Improving a nanobody against a barstar domain-containing protein

The target is a barstar (barnase inhibitor) domain-containing protein from Eubacteriales.

Target sequence: MEEKKTITLDLTDCKYLGELHERIRTAFDFPEWYGANLDAFWDLLSSECDADEVILTGVNTMPEELRKYMSDIYKILDRKTAERENYSRIYADIKPFSYKIEF

Starting nanobody, numbered sequentially along the chain: EVQLVESGGGLVQPGRSLTLSCAASGSSSKNYGTGWYRQAPGKQRELVAAISDDKIYYADSVKGRFTISRDNAKNSIYLQMNSLRPEDTALYYCARRKSPSRIRFYWGQGTQVTVSS

Nothing here rests on binding measurements; every structure and outcome is a prediction.

The first variant makes the mutation R97E in the binder's CDR3. R97 rests against target Y91 and hydrogen-bonds to the backbone of target A92. According to the model, R97E likely diminishes binding, so the starting design remains the baseline, the best design so far. No reliable pose emerges to show new contacts. Glutamate cannot donate a hydrogen bond as arginine does, and its negative charge may be unwelcome near target D93.

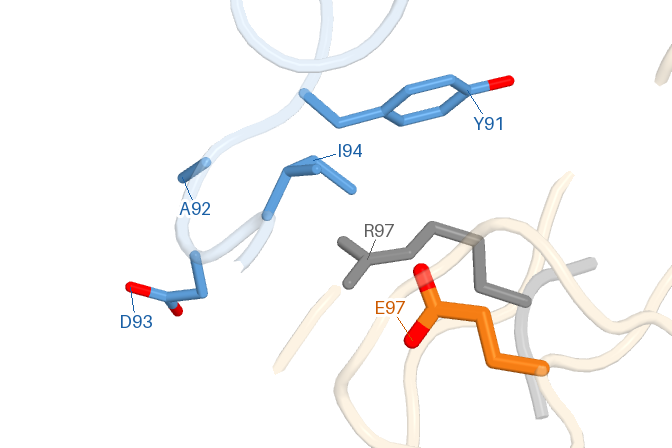
R97E is shown with the old side chain in gray, the new one in orange, and target Y91, A92, D93 and I94 in blue. Only one of the repeated predictions is pictured each time, with dashes for its possible hydrogen bonds; the text follows the consensus of the predictions, so the two can differ.

The next variant pairs Y57M in CDR2 with R97F. Binder Y57 lies against target I90, while R97 contacts target Y91 and A92. With both introduced, predicted affinity falls, and neither is kept. The model cannot place this binder with confidence. Phenylalanine has no way to replace the arginine's hydrogen bond, but either mutation could be responsible.

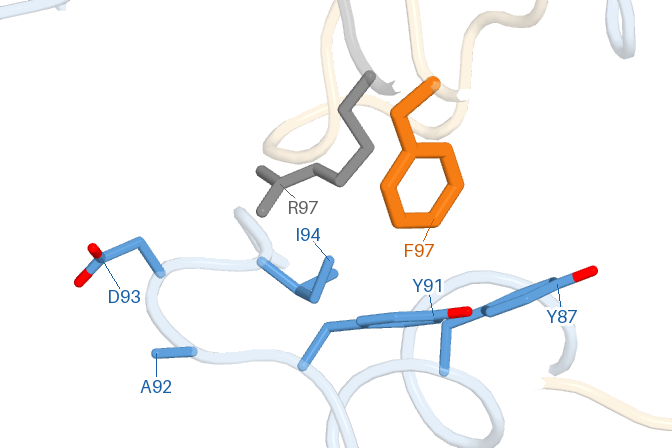
R97F is shown with target Y87, Y91, A92 and D93.

A50K in CDR2 and F105M in CDR3 change two binder residues that touch target Y91, with F105 also reaching target Y87. This variant is predicted to be a worse binder than the baseline and is dropped. Its pose is uncertain. A long, charged lysine may crowd Y91, or methionine may cover the tyrosines less well than a ring does.

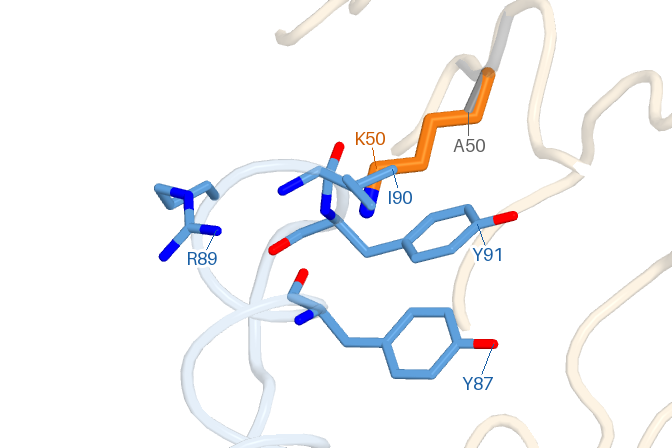
A50K is overlaid on the baseline pose, near target Y87, I90 and Y91.

I103V removes one carbon from a CDR3 side chain that sits against target E83, R84 and Y87. The model suggests that it weakens binding, so isoleucine stays. There is no dependable pose to inspect, and looser packing against this target helix is only a possible explanation.

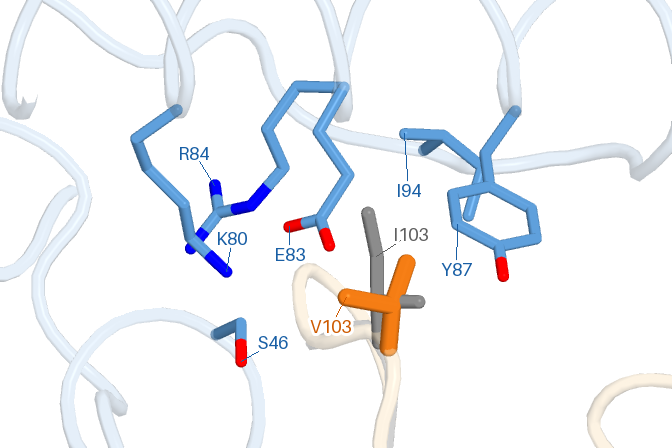
I103V is overlaid on the baseline pose, beside target E83, R84, Y87 and I94.

G33A adds a methyl group in CDR1, where the binder's glycine only grazes target Y91. Computed affinity drops, and the baseline is unchanged. The model finds no convincing pose. The position may lack room for a side chain, or may need a backbone shape that glycine adopts more easily.

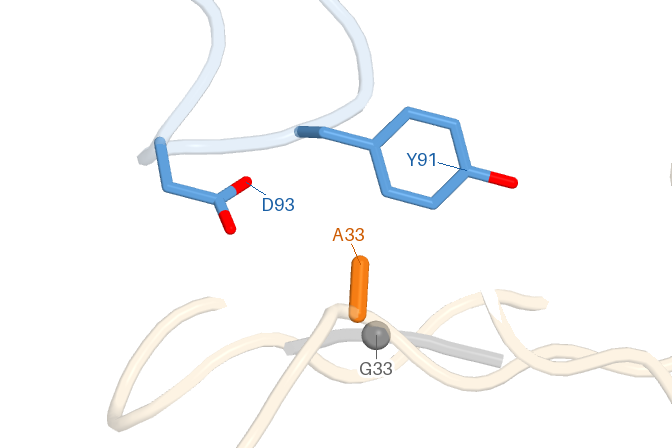
G33A is shown with target Y91 and D93.

D53M and K55Y remove two charges from CDR2. Binder D53 sits near the similarly charged target D93, while K55 hydrogen-bonds to the backbone of target S88 and leans on I90 and Y91. The variant is expected to bind less well than the baseline and is set aside. Its placement is unresolved. Losing the lysine's contacts could outweigh any relief of repulsion, though the two effects cannot be separated.

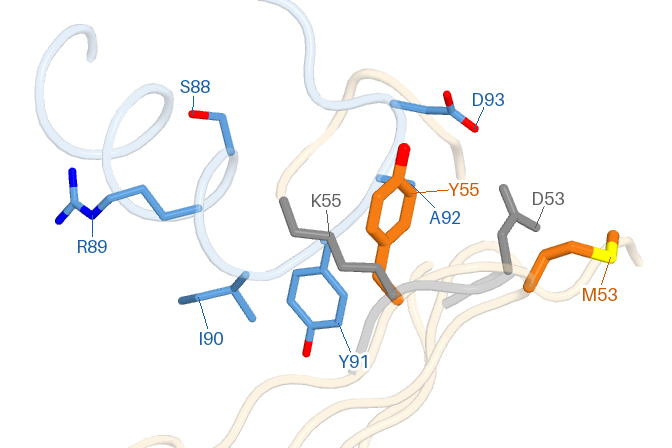
D53M and K55Y are overlaid on the baseline pose, along target S88 through D93.

R102I replaces a CDR3 arginine that lies against target D50 and forms a salt bridge with it. From what the model says, R102I likely enhances binding, and it enters the baseline. The isoleucine packs along target S47, E48, C49 and D50. An exposed salt bridge often yields little, because water competes for both charges, so a broader nonpolar contact may be worth more even beside acidic residues.

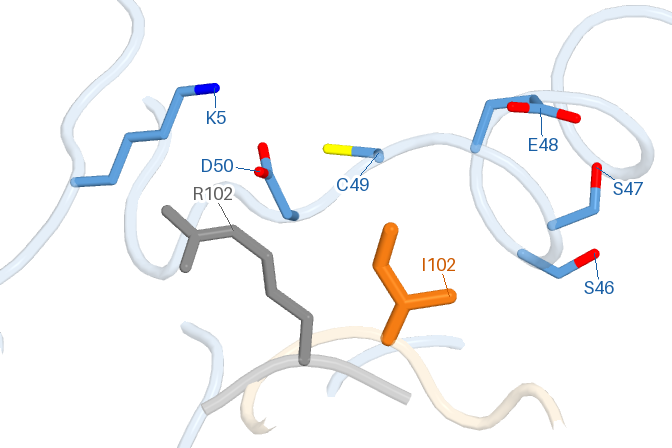
R102I is shown with target S47, E48, C49 and D50.

Y57F takes the hydroxyl off the binder ring that rests on target I90. Predicted affinity holds steady, and the baseline keeps its tyrosine. Phenylalanine makes the same contact with I90, which suggests that the hydroxyl contributes little.

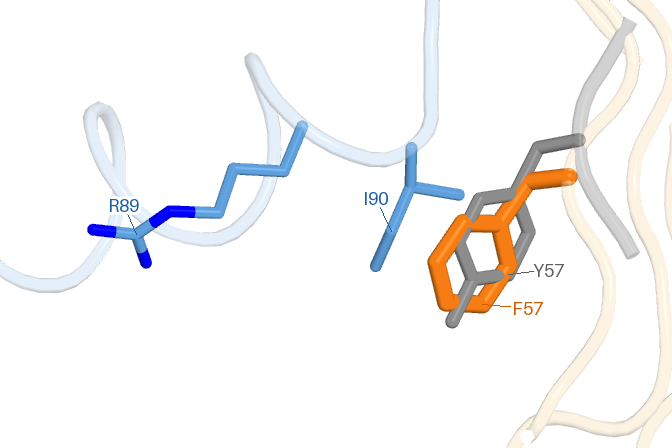
Y57F is shown with target R89 and I90.

S101N lengthens a small polar residue in CDR3. In the baseline, S101 touches target D50 and hydrogen-bonds to its backbone, while its own backbone bonds to target R84. The variant is predicted to be a far better binder and becomes the baseline.

N101 keeps those hydrogen bonds and adds side-chain bonds to target D52, R84 and the backbone of K95. It also rests against K95, and its backbone bonds to target D93. An amide both donates and accepts hydrogen bonds and reaches farther than a serine hydroxyl, which probably lets it link these polar groups. Nearby, binder R97 trades its bond to target A92 for a salt bridge with D93, and binder K55 leaves target Y91 and gains a bond to the R89 backbone.

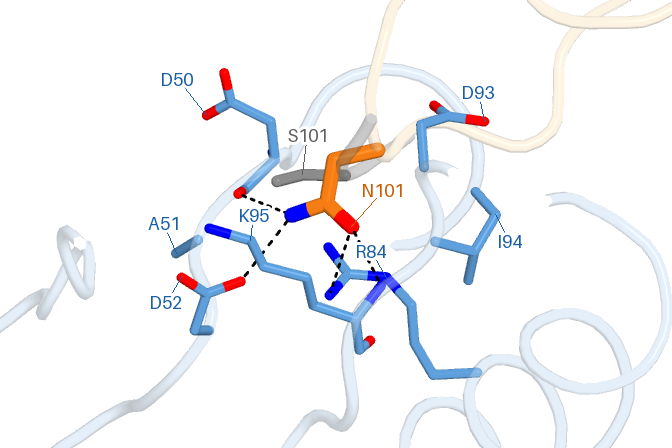
S101N is shown among target D50, D52, R84, D93 and K95.

Y32L in CDR1 now comes together with Y57F. Binder Y32 only brushes target Y91 and D93, and Y57 lies on target I90. With the pair introduced, modelled affinity rises, and both are carried forward. L32 packs against target D93, F57 stays on I90, and binder N101 settles against target D50 and R84. Since Y57F alone is neutral on an earlier baseline, the better fit of leucine is the likelier cause, although Y32L is not tested by itself.

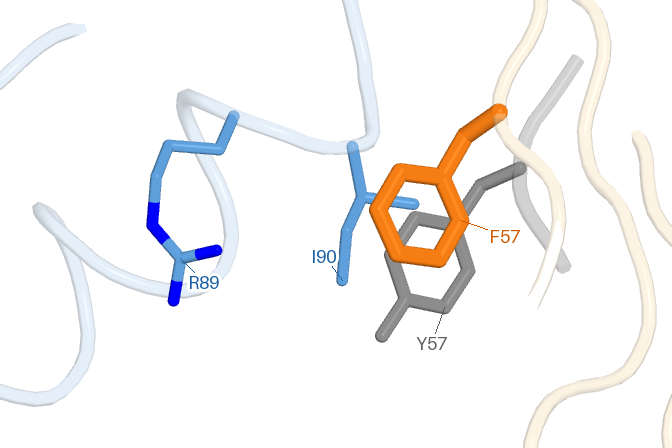
Y57F, one mutation of the pair, is shown with target R89 and I90.

D53L removes a negative charge from a binder residue that now only skims target A92. The model indicates little or no effect on binding, so it is not adopted. Leucine finds no lasting target contact, though neighboring binder S52 comes to rest against A92. Position 53 seems too peripheral here to matter much.

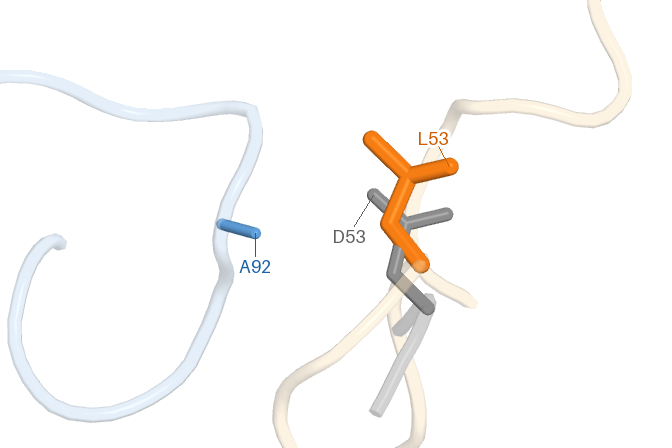
D53L is shown with target A92.

I103V is tried on the current baseline, where binder I103 touches target E83, Y87 and I94. Predicted affinity stays about level, and isoleucine remains. Valine keeps E83 and Y87 but no longer reaches I94. Meanwhile, binder R104 gains contacts with target S46, and the backbone of binder N101 bonds to target R84, which may compensate. The same mutation is unfavorable in the starting design, so its effect depends on the surrounding sequence.

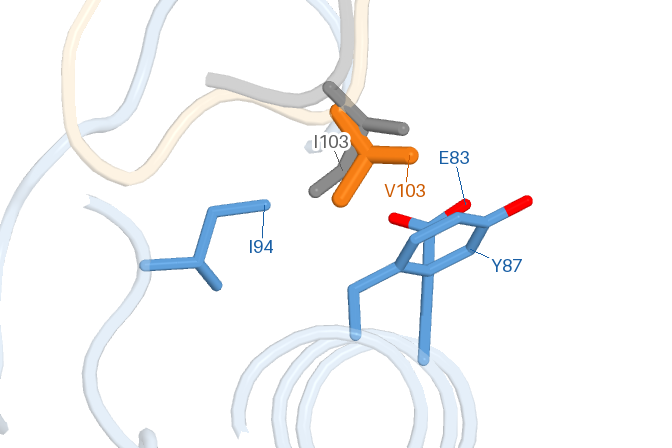
I103V is shown with target E83, Y87 and I94.

I103L keeps the size of the side chain lying on target E83, Y87 and I94, but moves its branch point. The variant is computed to be a worse binder than the baseline and is discarded. Leucine retains those partners and adds target Y91, yet binder N101 loses its packing against target D50 and R84. Branching next to the backbone, which isoleucine and valine share, may help hold this loop in shape.

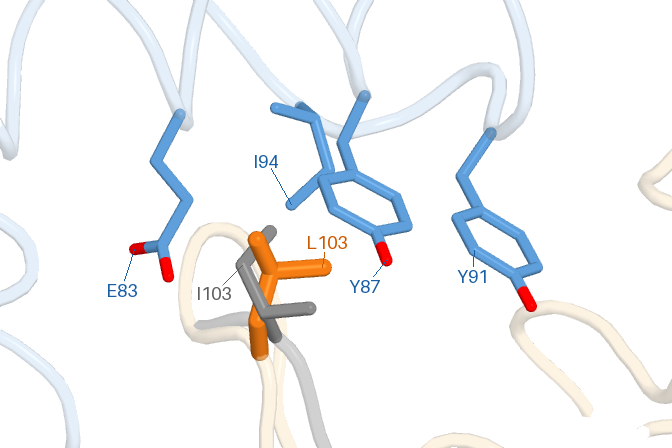
I103L is shown with target E83, Y87, Y91 and I94.

R97H replaces the binder arginine that now lies against target Y91 and I94 and forms a salt bridge with D93. By the model's account, binding is likely unchanged, and arginine stays. Histidine touches all of these residues and hydrogen-bonds to D93, with mixed gains and losses elsewhere. Packing plus a hydrogen-bond donor may be enough here, which would also fit the results with glutamate and phenylalanine.

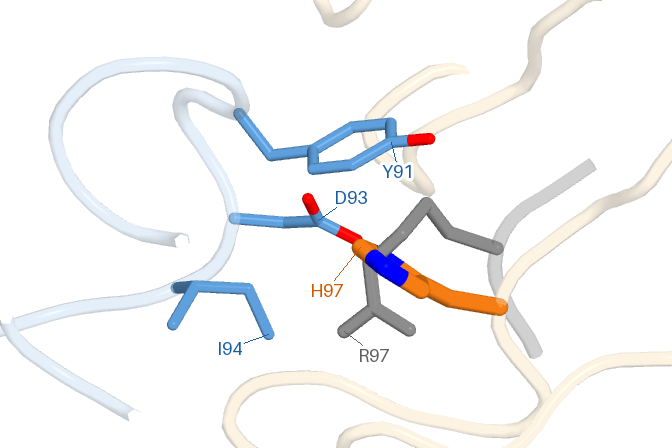
R97H is shown with target Y91, D93 and I94.

S52I and F57W add bulk to CDR2. Binder S52 hydrogen-bonds to the backbone of target A92, and F57 covers target I90. With both in place, predicted affinity falls sharply, and the baseline stands. I52 touches target Y91 but cannot make the serine's bond, while W57 stays on I90. Binder A50 loses target Y91, and binder K55 loses target S88 and A92. The larger residues may push the loop out of position, but neither can be singled out.

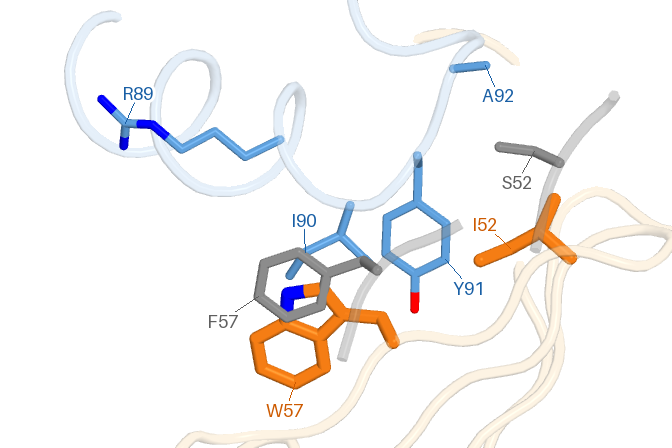
S52I and F57W are shown with target R89, I90, Y91 and A92.

I102S puts a small polar residue where the binder's isoleucine spans target S47 through D50. The variant is predicted to be a far worse binder than the baseline and is not kept. Serine loses that whole patch and only grazes target I94, while binder L32, N101 and I103 each lose a contact too. Together with R102I, this suggests that nonpolar bulk here both covers the target and steadies CDR3.

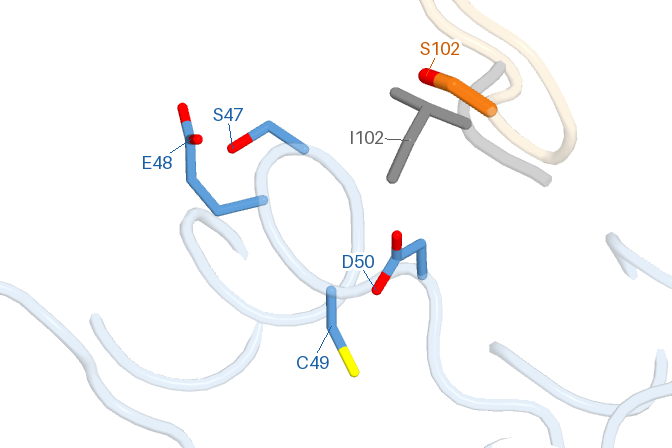
I102S is shown with target S47, E48, C49 and D50.

K55F replaces the binder lysine that hydrogen-bonds to the backbone of target S88 and runs along I90, Y91 and A92. The model says that it likely diminishes binding, so lysine is retained. Phenylalanine touches only Y91, and binder S52 loses its bond to target A92. A flexible chain ending in a donor probably suits the end of this target helix, where backbone carbonyls tend to be free, better than a rigid ring does.

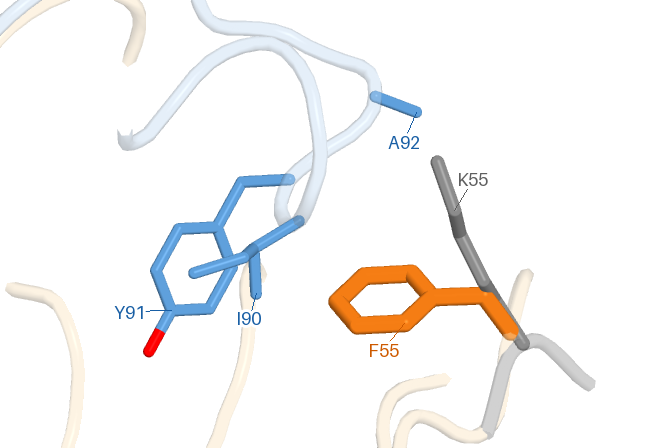
K55F is shown near target I90, Y91 and A92, with the baseline binder overlaid on the variant's pose.

N101W places a large ring at the center of the binder's polar network with target D50, D52, R84, D93 and K95. Computed affinity drops steeply, and asparagine stays. Tryptophan still bonds to target D52 and the D50 backbone, but lacks the side-chain bonds to R84 and K95. Binder I102 also loses target D50, and I103 loses target I94. The indole cannot accept hydrogen bonds as an amide does, and its bulk likely displaces its neighbors.

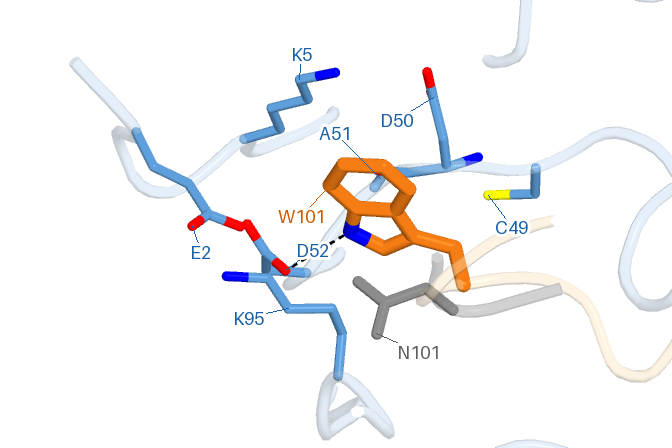
N101W is shown with target D50, A51, D52 and K95.

F57N swaps the binder ring on target I90 for a small amide. The variant is predicted to bind about as well as the baseline, which keeps F57. Asparagine still touches I90 and adds a hydrogen bond to its backbone, perhaps making up for the smaller nonpolar surface.

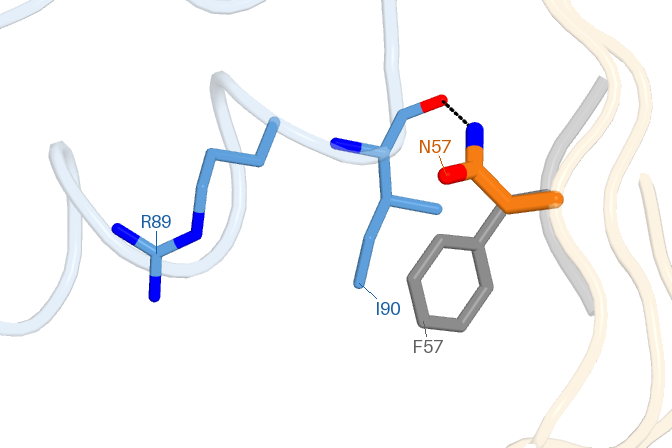
F57N is shown with target R89 and I90.

The best design overall carries Y32L, Y57F, S101N and R102I. It is predicted to bind far better than the starting nanobody, and its interface is modelled with confidence.

Final sequence: EVQLVESGGGLVQPGRSLTLSCAASGSSSKNLGTGWYRQAPGKQRELVAAISDDKIFYADSVKGRFTISRDNAKNSIYLQMNSLRPEDTALYYCARRKSPNIIRFYWGQGTQVTVSS

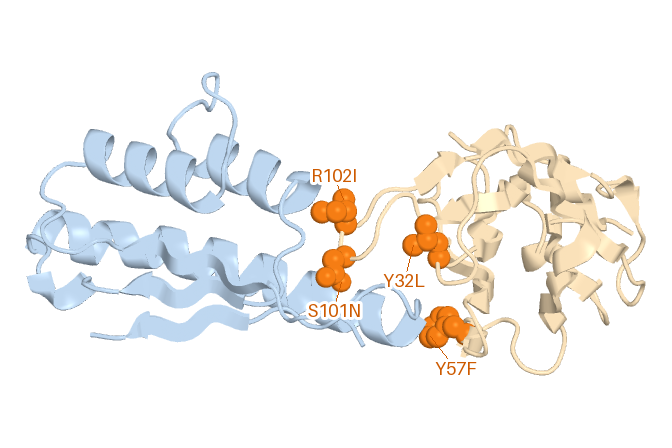
The final complex is shown with the target in pale blue, the binder in pale orange and the side chains that differ from the start as orange spheres.

Against this target, the predictions favor a CDR3 that places a compact polar residue beside nonpolar ones. Asparagine at binder position 101 links target D50, D52, R84, D93 and K95, and isoleucine at 102 covers target S47 through D50. Binder position 103 does best with branching next to the backbone, isoleucine being safer than valine. Position 97 suits a donor such as arginine or histidine facing target D93.

The predictions also favor preserving the fit around target I90 and Y91, made by binder Y37, L47, A50, K55 and F105. Small residues at binder positions 33, 50 and 52 look safest, although the evidence for the latter two comes from paired mutations. Leucine at 32 probably helps, while 53 and 57 tolerate some variety. The changes to avoid in the binder, as modelled, are a bulky ring at 101, a small polar residue at 102, leucine at 103, a negative charge at 97 and an aromatic residue in place of K55.